Interviewer: The target is the iron donor protein CyaY from Myxococcia: MEEKVYRQLVDQAFARIDAAFEDADPDLAESALSQGTLTVTFNNRLRLIISPQTPVRQIWVAFRDRAWHLDHQADTGSWVDDRGQGVELYRLVEQLAHEQAGLQIRV

The starting antibody Fv, with each chain numbered sequentially, is: VH: EVQLVESGGGLVQPGGSLRLSCATSGYTVSTYNSHWMRQAPGKGLEWVAGINDDYQIISYADSVKGRFTISVDKSKNTLYLQMNSLRAEDTAVYYCARALSKNGNPFGYGLDVWGQGTLVTVSS VL: DIQMTQSPSSLSASVGDRVTITCRASQDIKKFLNWYQQKPGKAPKLLIYYASTLQSGVPSRFSGSGSGTDYTLTISSLQPEDFATYYCQQNYDLTWTFGAGTKVEIK

Backbone model:
Amino acid sequence: MEEKVYRQLVDQAFARIDAAFEDADPDLAESALSQGTLTVTFNNRLRLIISPQTPVRQIWVAFRDRAWHLDHQADTGSWVDDRGQGVELYRLVEQLAHEQAGLQIRV
Amino acid sequence: EVQLVESGGGLVQPGGSLRLSCATSGYTVSTYNSHWMRQAPGKGLEWVAGINDDYQIISYADSVKGRFTISVDKSKNTLYLQMNSLRAEDTAVYYCARALSKNGNPFGYGLDVWGQGTLVTVSS
Amino acid sequence: DIQMTQSPSSLSASVGDRVTITCRASQDIKKFLNWYQQKPGKAPKLLIYYASTLQSGVPSRFSGSGSGTDYTLTISSLQPEDFATYYCQQNYDLTWTFGAGTKVEIK
Repeated sequence: MEEKVYRQLVDQAFARIDAAFEDADPDLAESALSQGTLTVTFNNRLRLIISPQTPVRQIWVAFRDRAWHLDHQADTGSWVDDRGQGVELYRLVEQLAHEQAGLQIRV
Repeated sequence: EVQLVESGGGLVQPGGSLRLSCATSGYTVSTYNSHWMRQAPGKGLEWVAGINDDYQIISYADSVKGRFTISVDKSKNTLYLQMNSLRAEDTAVYYCARALSKNGNPFGYGLDVWGQGTLVTVSS
Repeated sequence: DIQMTQSPSSLSASVGDRVTITCRASQDIKKFLNWYQQKPGKAPKLLIYYASTLQSGVPSRFSGSGSGTDYTLTISSLQPEDFATYYCQQNYDLTWTFGAGTKVEIK
């Protein structure tokens, strides 16, 4: 994958996640994009970190003691864990928002 | 002049507790990822725990999970390892180290600066 | 956890020899592999990070290569100060793991 295409796909994914939190109650969760990293802060003060990993053309997600390394799937437009566990970026964000803050969002 | 200095090692009975300290200087501990490793006498290196304090991302080796707690005190520029329910197999030299901070990696890359270690002996 | 299998466990070599040490990961670690040197009674020293990037101050006779699951540390011409134990370590997952080590001894 060309780096320019990768950056466009990451920008689209991050914008989509950030937009999903715009209508969310800011007392429950807030997203912020800074220096290429997207952070979601939940009301329990825990932070979800979503970052590009350009050398491997992945999106990395880290939360507490867990991390996921996600590959882009061109046929679906999804980002799927590279260990065959079926974890997908947008569903993972929805799940963590619900688990941590009780938030019901659509990404 | 980056330095890490471990302290708090010693002799402790099985089931006991001990807190290790890692005094850091020449950098701000919370802006780097910090790790504890150990090495049993005559054995290889084992990673014990890591912390990204800014984001509260913390991970433990399975062998210590639930018994050990890694933490950072920003005001003292110090990394800690609280060790509870100690076992004979926890006997080792314990090292603290910092990881290279690059490119948004939540735990860093290689461990570029290490302390000199502190010995923990768990024996009846 | 990602297991790191390092081989050989020990080797004997003469000054001037080319030495190779291998490390195999239990899954693809995308070049997130580091190499360390440890001398008796001393803390480990970082040699190489991200599979092939030489740490500052490390002699150019050290090199790293590999991708996927298979990685190699090479010492092109062994020097007297290179007799030590060498460790690989993966940082792809939040749970970091070391190989068991390779002791390089004088023949």

Designer: All structures and outcomes here come from computation rather than experiment.

Interviewer: Tell me plainly whether the first step, VH Y109H with VL L94P, helps or harms binding.

Designer: It harms predicted binding badly. In the parent, our best design so far, VL L94 rests against target D65, R66 and A67, while VH Y109 only grazes target Q53. The variant has no reliable pose. Proline may distort CDR-L3, but the mutations' effects can't be separated.

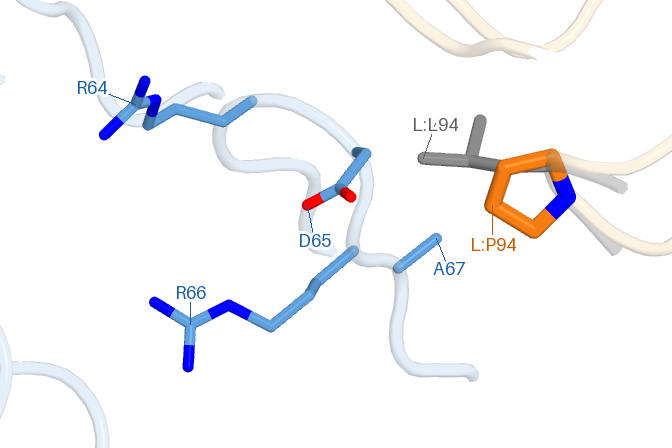
VL L94P beside target R64, D65, R66 and A67, with the old side chain gray, the new one orange and target residues blue. Each close-up shows one of several predicted models, with close polar atoms joined by dashes; the text goes by what most predictions agree on, which may be fewer bonds.

Interviewer: After VL F32L, how well does the antibody bind?

Designer: Probably far less well. VL F32 in CDR-L1 lies against target V56 and W60, and with leucine the complex cannot be placed confidently. I infer that this hydrophobic patch suits a broad aromatic ring better than a smaller, branched side chain.

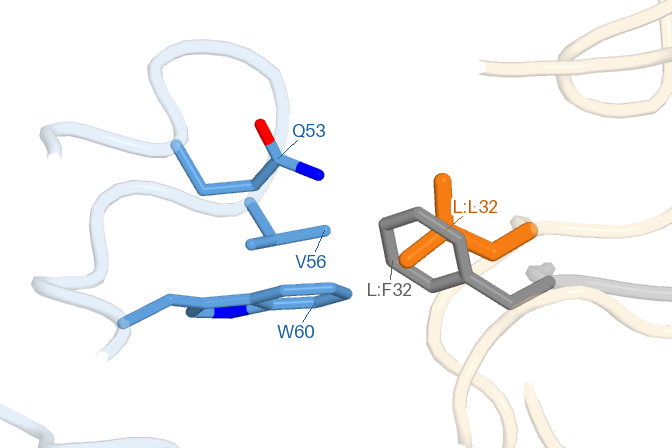
VL F32L near target Q53, V56 and W60.

Interviewer: What's the binding outcome of VH Y55F with VH I57L?

Designer: A large predicted reduction. In CDR-H2, VH Y55 covers target R47 and I49, and VH I57 meets target I49 and A62. Both mutations look conservative, yet no dependable pose emerges. The tyrosine hydroxyl, the isoleucine's shape or both may matter.

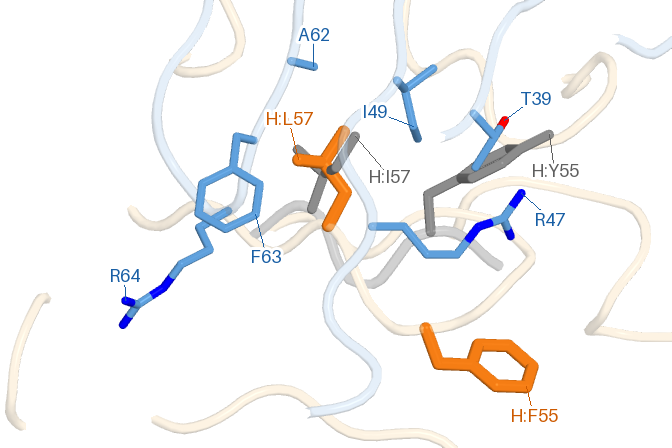
VH Y55F and I57L among target T39, R47, I49, A62 and R64.

Interviewer: What happens to binding with VH D54N and VH G104N?

Designer: It probably improves, and this becomes the parent. VH N54 keeps the backbone hydrogen bond to target R47. In CDR-H3, VH G104 only brushes target S51 and Q53, whereas the asparagine hydrogen-bonds to them through its backbone and also bonds to the backbone of target Q35. That may explain the gain, though removing the charge at VH 54 could contribute.

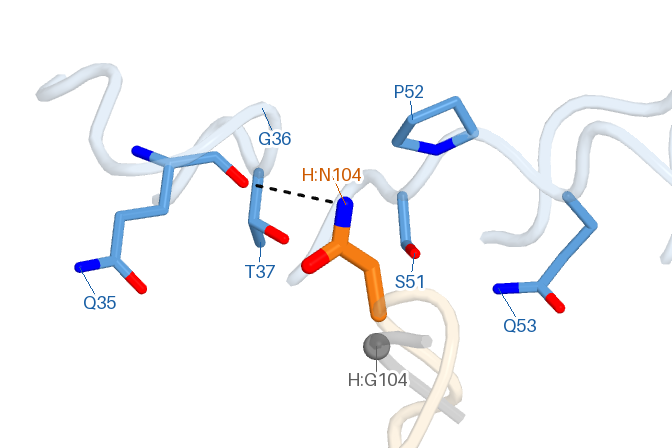
VH G104N beside target Q35, S51 and Q53.

Interviewer: Does VH Y55Q with VL Y92M and L94E impair binding or improve it?

Designer: Predicted binding is severely impaired. In the parent, VH Y55 touches target I49. VL Y92 nestles against target W60 and H69 and hydrogen-bonds to H69 and D82, while VL L94 covers target D65 to A67. The variant's pose is uncertain. Losing the rings could be costly, as could placing glutamate near target D65.

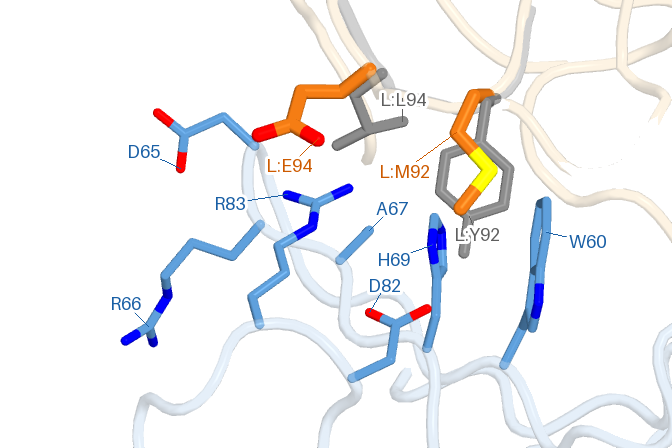
VL Y92M and L94E near target W60, D65, A67, H69 and D82.

Interviewer: Do VL F32Y, Y92F and D93N together help or harm?

Designer: They harm predicted binding greatly, leaving no trustworthy pose. VL 32 gains a hydroxyl beside target V56 and W60, VL 92 loses one near target H69 and D82, and VL 93 loses the charge behind its salt bridge to target R83. Any of these could be responsible.

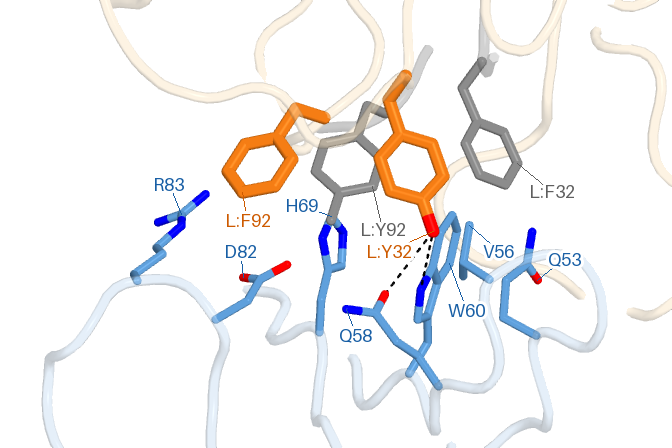
VL F32Y and Y92F near target V56, W60, H69 and D82.

Interviewer: After VH I57T, VH F107Y and VL Y50V, how well does it bind?

Designer: Probably much less well. The parent sets VH I57 against target I49 and A62, VH F107 against target W60, A62 and A67, and VL Y50 against target P55. These largely nonpolar contacts may suffer from added hydroxyls or a lost ring, but there is no convincing pose to check.

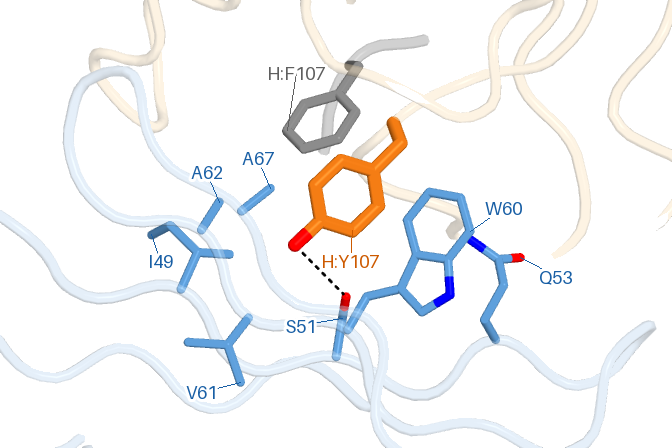
VH F107Y beside target W60, A62 and A67.

Interviewer: What's the outcome of VH Q56E with VH N104V?

Designer: A reduction in predicted binding. VH V104 leans on target Q35 but lacks the asparagine's hydrogen bonds to target Q35, S51 and Q53. VH 56 stays peripheral, skimming target R64 before and R45, L46 and R64 afterward. Either mutation could carry the cost.

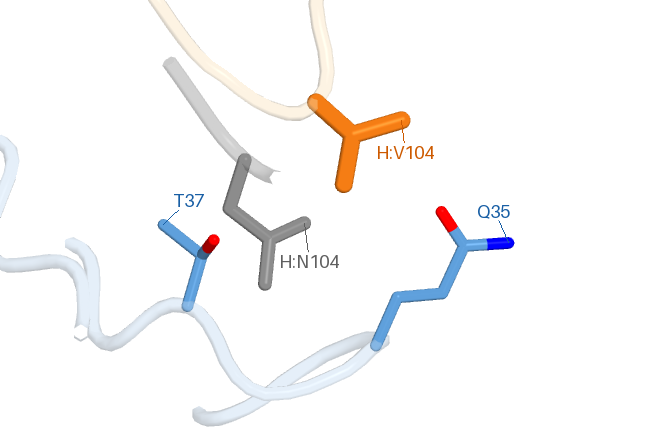
VH N104V near target Q35 and T37, with the old binder laid onto the new pose.

Interviewer: What happens when the antibody carries VH N104D?

Designer: Binding probably stays level, so the parent is kept. Aspartate makes no steady contact, giving up the hydrogen bonds to target Q35, S51 and Q53. That suggests those bonds alone explain neither the earlier gain nor the loss in the valine variant.

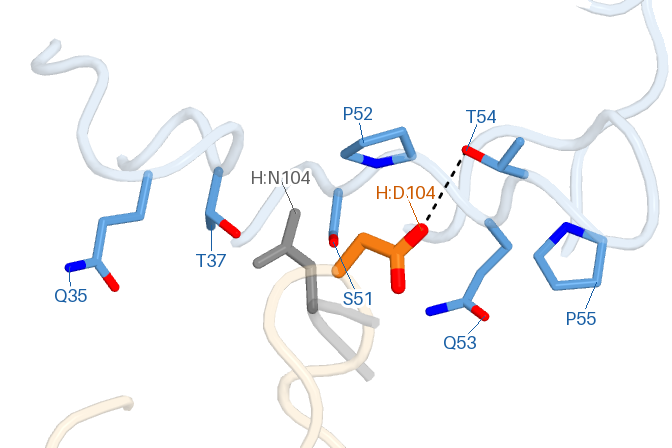
VH N104D beside target Q35, S51 and Q53.

Interviewer: Does VH F107W with VL F32L impair binding or leave it intact?

Designer: It is predicted to impair binding heavily. VH W107 keeps target W60 and A62, trades A67 for V61 and hydrogen-bonds to target S51. VL L32 still meets target V56 and W60. Despite some new contacts elsewhere, backbone hydrogen bonds from VH I58 to target R64 and VH N104 to target S51 disappear. VL F32L is damaging alone, so I can't blame the tryptophan.

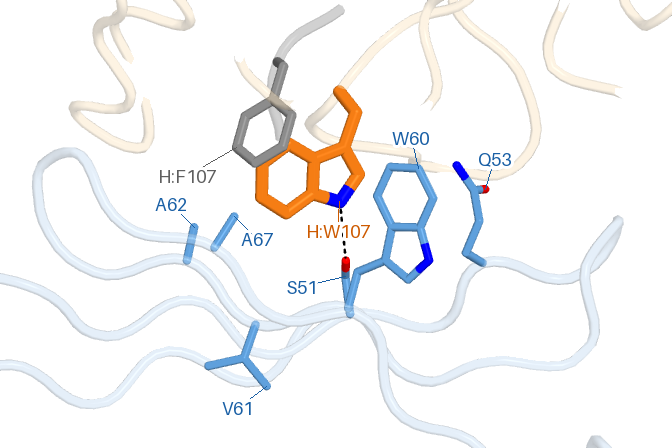
VH F107W among target S51, W60, V61, A62 and A67.

Interviewer: Do VL F32G, Y92F and L94S help or harm?

Designer: They harm modelled binding severely, and the pose is unresolved. Glycine removes the ring facing target V56 and W60, phenylalanine drops the hydroxyl near target D82, and serine offers target D65 to A67 less surface. Lost packing is a plausible cause.

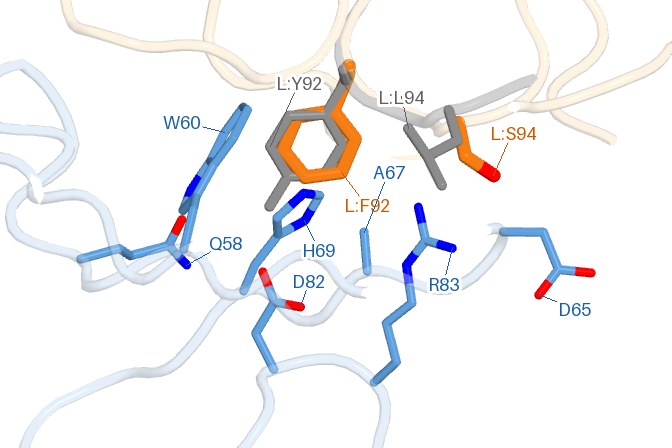
VL Y92F and L94S near target W60, D65, H69 and D82, with the variant laid onto the parent's pose.

Interviewer: After VH F107M with VL F32Y and D93Q, how well does it bind?

Designer: Probably far less well. VH M107 loses the packing against target W60, A62 and A67, and VL Q93 reduces the salt bridge with target R83 to a glancing touch. VL Y32 keeps its packing and adds a hydrogen bond to target Q53, which apparently doesn't compensate.

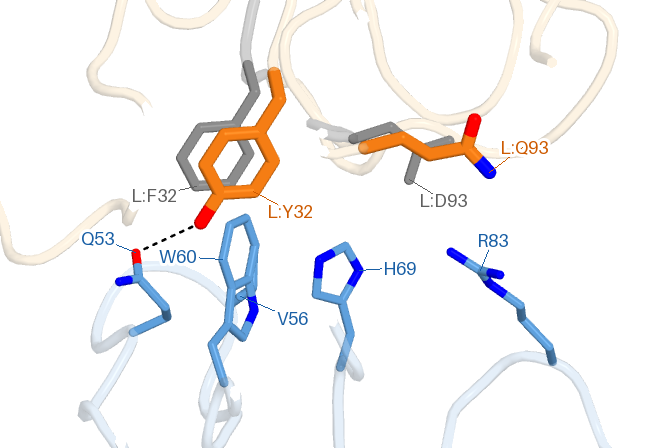
VL F32Y and D93Q near target Q53, V56, W60 and R83.

Interviewer: What's the outcome of VH F107M alone?

Designer: A predicted improvement, giving a new parent. The contacts don't readily explain it, since methionine has no steady hold where the ring meets target W60, A62 and A67. CDR-H3 may settle differently: VH N105 now meets target W60, and VH N104 trades its hydrogen bond to target S51 for packing there and a bond to target P52's backbone. Meanwhile, VL F32 stops packing against target V56, and VL Y50 against target P55. The result implicates the VL pair in the previous step's loss.

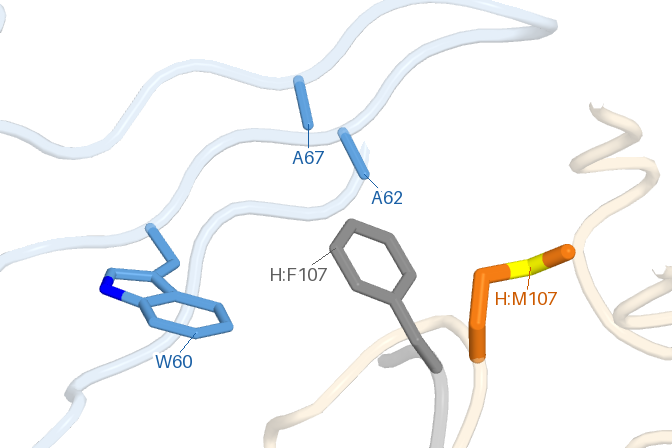
VH F107M beside target W60, A62 and A67.

Interviewer: What happens with VH N54K and VL D93Y?

Designer: Binding probably stays level, and the parent stands. VH K54 loses the backbone hydrogen bond to target R47. VL Y93 replaces the salt bridge with packing against target H69 and R83, and VL Y92 gains a hydrogen bond to target Q58. Gains and losses may cancel.

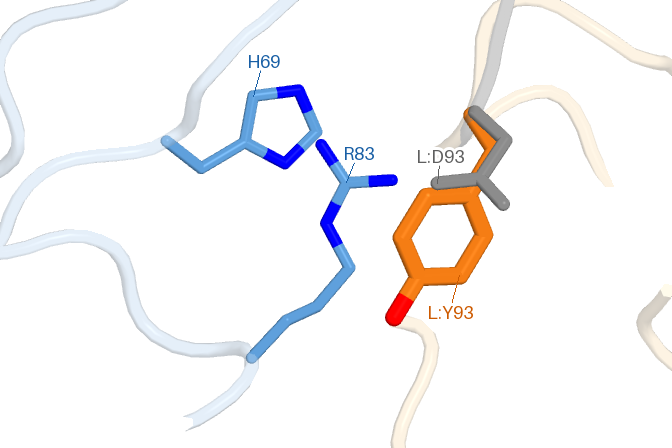
VL D93Y beside target H69 and R83.

Interviewer: Do VH Y55V, VH I57A and VL Y50M impair binding or improve it?

Designer: They sharply impair predicted binding, with no credible pose. The parent's VH Y55 covers target R47 and I49, and VH I57 covers target A62, while VL Y50 only skims target P55 and V56. Shrinking the CDR-H2 side chains seems the likelier cause, though it isn't isolated.

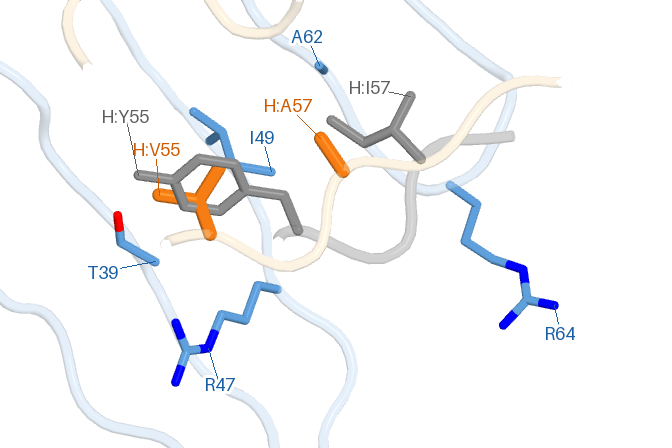
VH Y55V and I57A near target R47, I49 and A62.

Interviewer: Does VH I57P with VL K30R and Y50Q help or harm?

Designer: It does great harm to predicted binding. VL R30 keeps the lysine's contact with target V56 and adds salt bridges to target D71 and D82. But VH P57 hardly reaches target A62, VL Q50 has no steady contact, and the pose shifts. Although VH Q56 and N103 gain contacts, VH N54 and I58 lose their backbone hydrogen bonds to target R47 and R64, and VH Y55 leaves target I49. Proline may be bending CDR-H2 out of register.

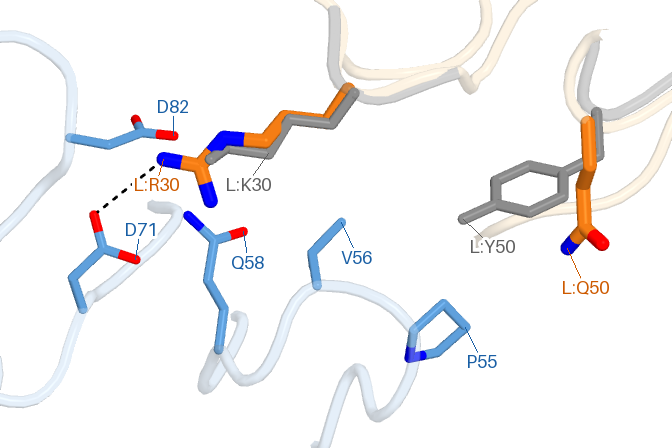
VL K30R and Y50Q near target P55, V56, D71 and D82.

Interviewer: After VH N52H, K102P and M107F, how well does it bind?

Designer: Probably better, and this becomes the parent. The restored VH F107 lies against target W60 and A62, while VH 52 and 102 make no steady contact before or after. VH Q56 gains packing against target L46 and a hydrogen bond to target R45's backbone. VH Y55 trades target R47 for T37, and VH N104 lets go of target S51 and P52. Histidine and proline may act by shaping the loops, but no single mutation earns the credit.

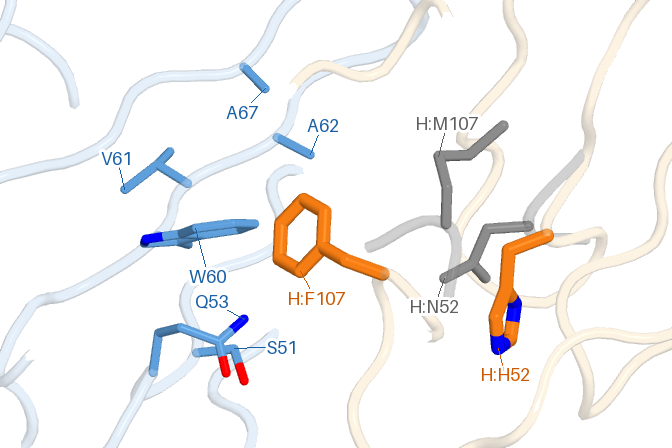
VH M107F and N52H with target W60, V61, A62 and A67, the old binder laid onto the new pose.

Interviewer: Which design is best overall?

Designer: That one, which is predicted to bind far better than the start. It carries VH N52H, D54N, K102P and G104N, with VL unchanged: VH: EVQLVESGGGLVQPGGSLRLSCATSGYTVSTYNSHWMRQAPGKGLEWVAGIHDNYQIISYADSVKGRFTISVDKSKNTLYLQMNSLRAEDTAVYYCARALSPNNNPFGYGLDVWGQGTLVTVSS VL: DIQMTQSPSSLSASVGDRVTITCRASQDIKKFLNWYQQKPGKAPKLLIYYASTLQSGVPSRFSGSGSGTDYTLTISSLQPEDFATYYCQQNYDLTWTFGAGTKVEIK

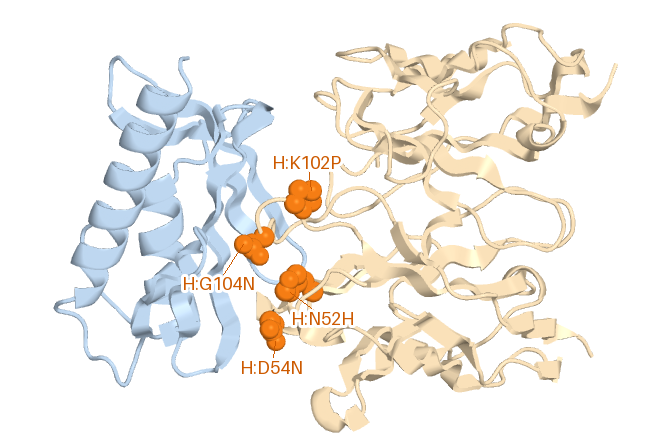
The whole final complex, with the target pale blue, the binder pale orange and side chains that differ from the start as orange spheres.

Interviewer: What does this target want from a binder?

Designer: The predictions favor aromatic packing around target W60. The clearest case is VL F32, where leucine alone is very costly. The favored CDR-L3 has VL Y92 hydrogen-bonding to target H69 and D82, VL D93 pairing with target R83, and hydrophobic VL L94 against target D65 to A67. In CDR-H2, they favor bulky VH Y55 and I57 over target I49, with backbone hydrogen bonds to target R47 and R64 intact. Most of this evidence comes from combined mutations.

There seems to be more freedom at VH 104, which accepts asparagine or aspartate, and at VH 107, where methionine and phenylalanine each appear in an improved design. Tyrosine may also serve at VL 93. The predictions argue against shrinking the main packing residues or making them more polar, against variants with proline at VH 57 or VL 94, and against gaining salt bridges at the expense of the CDR-H2 fit.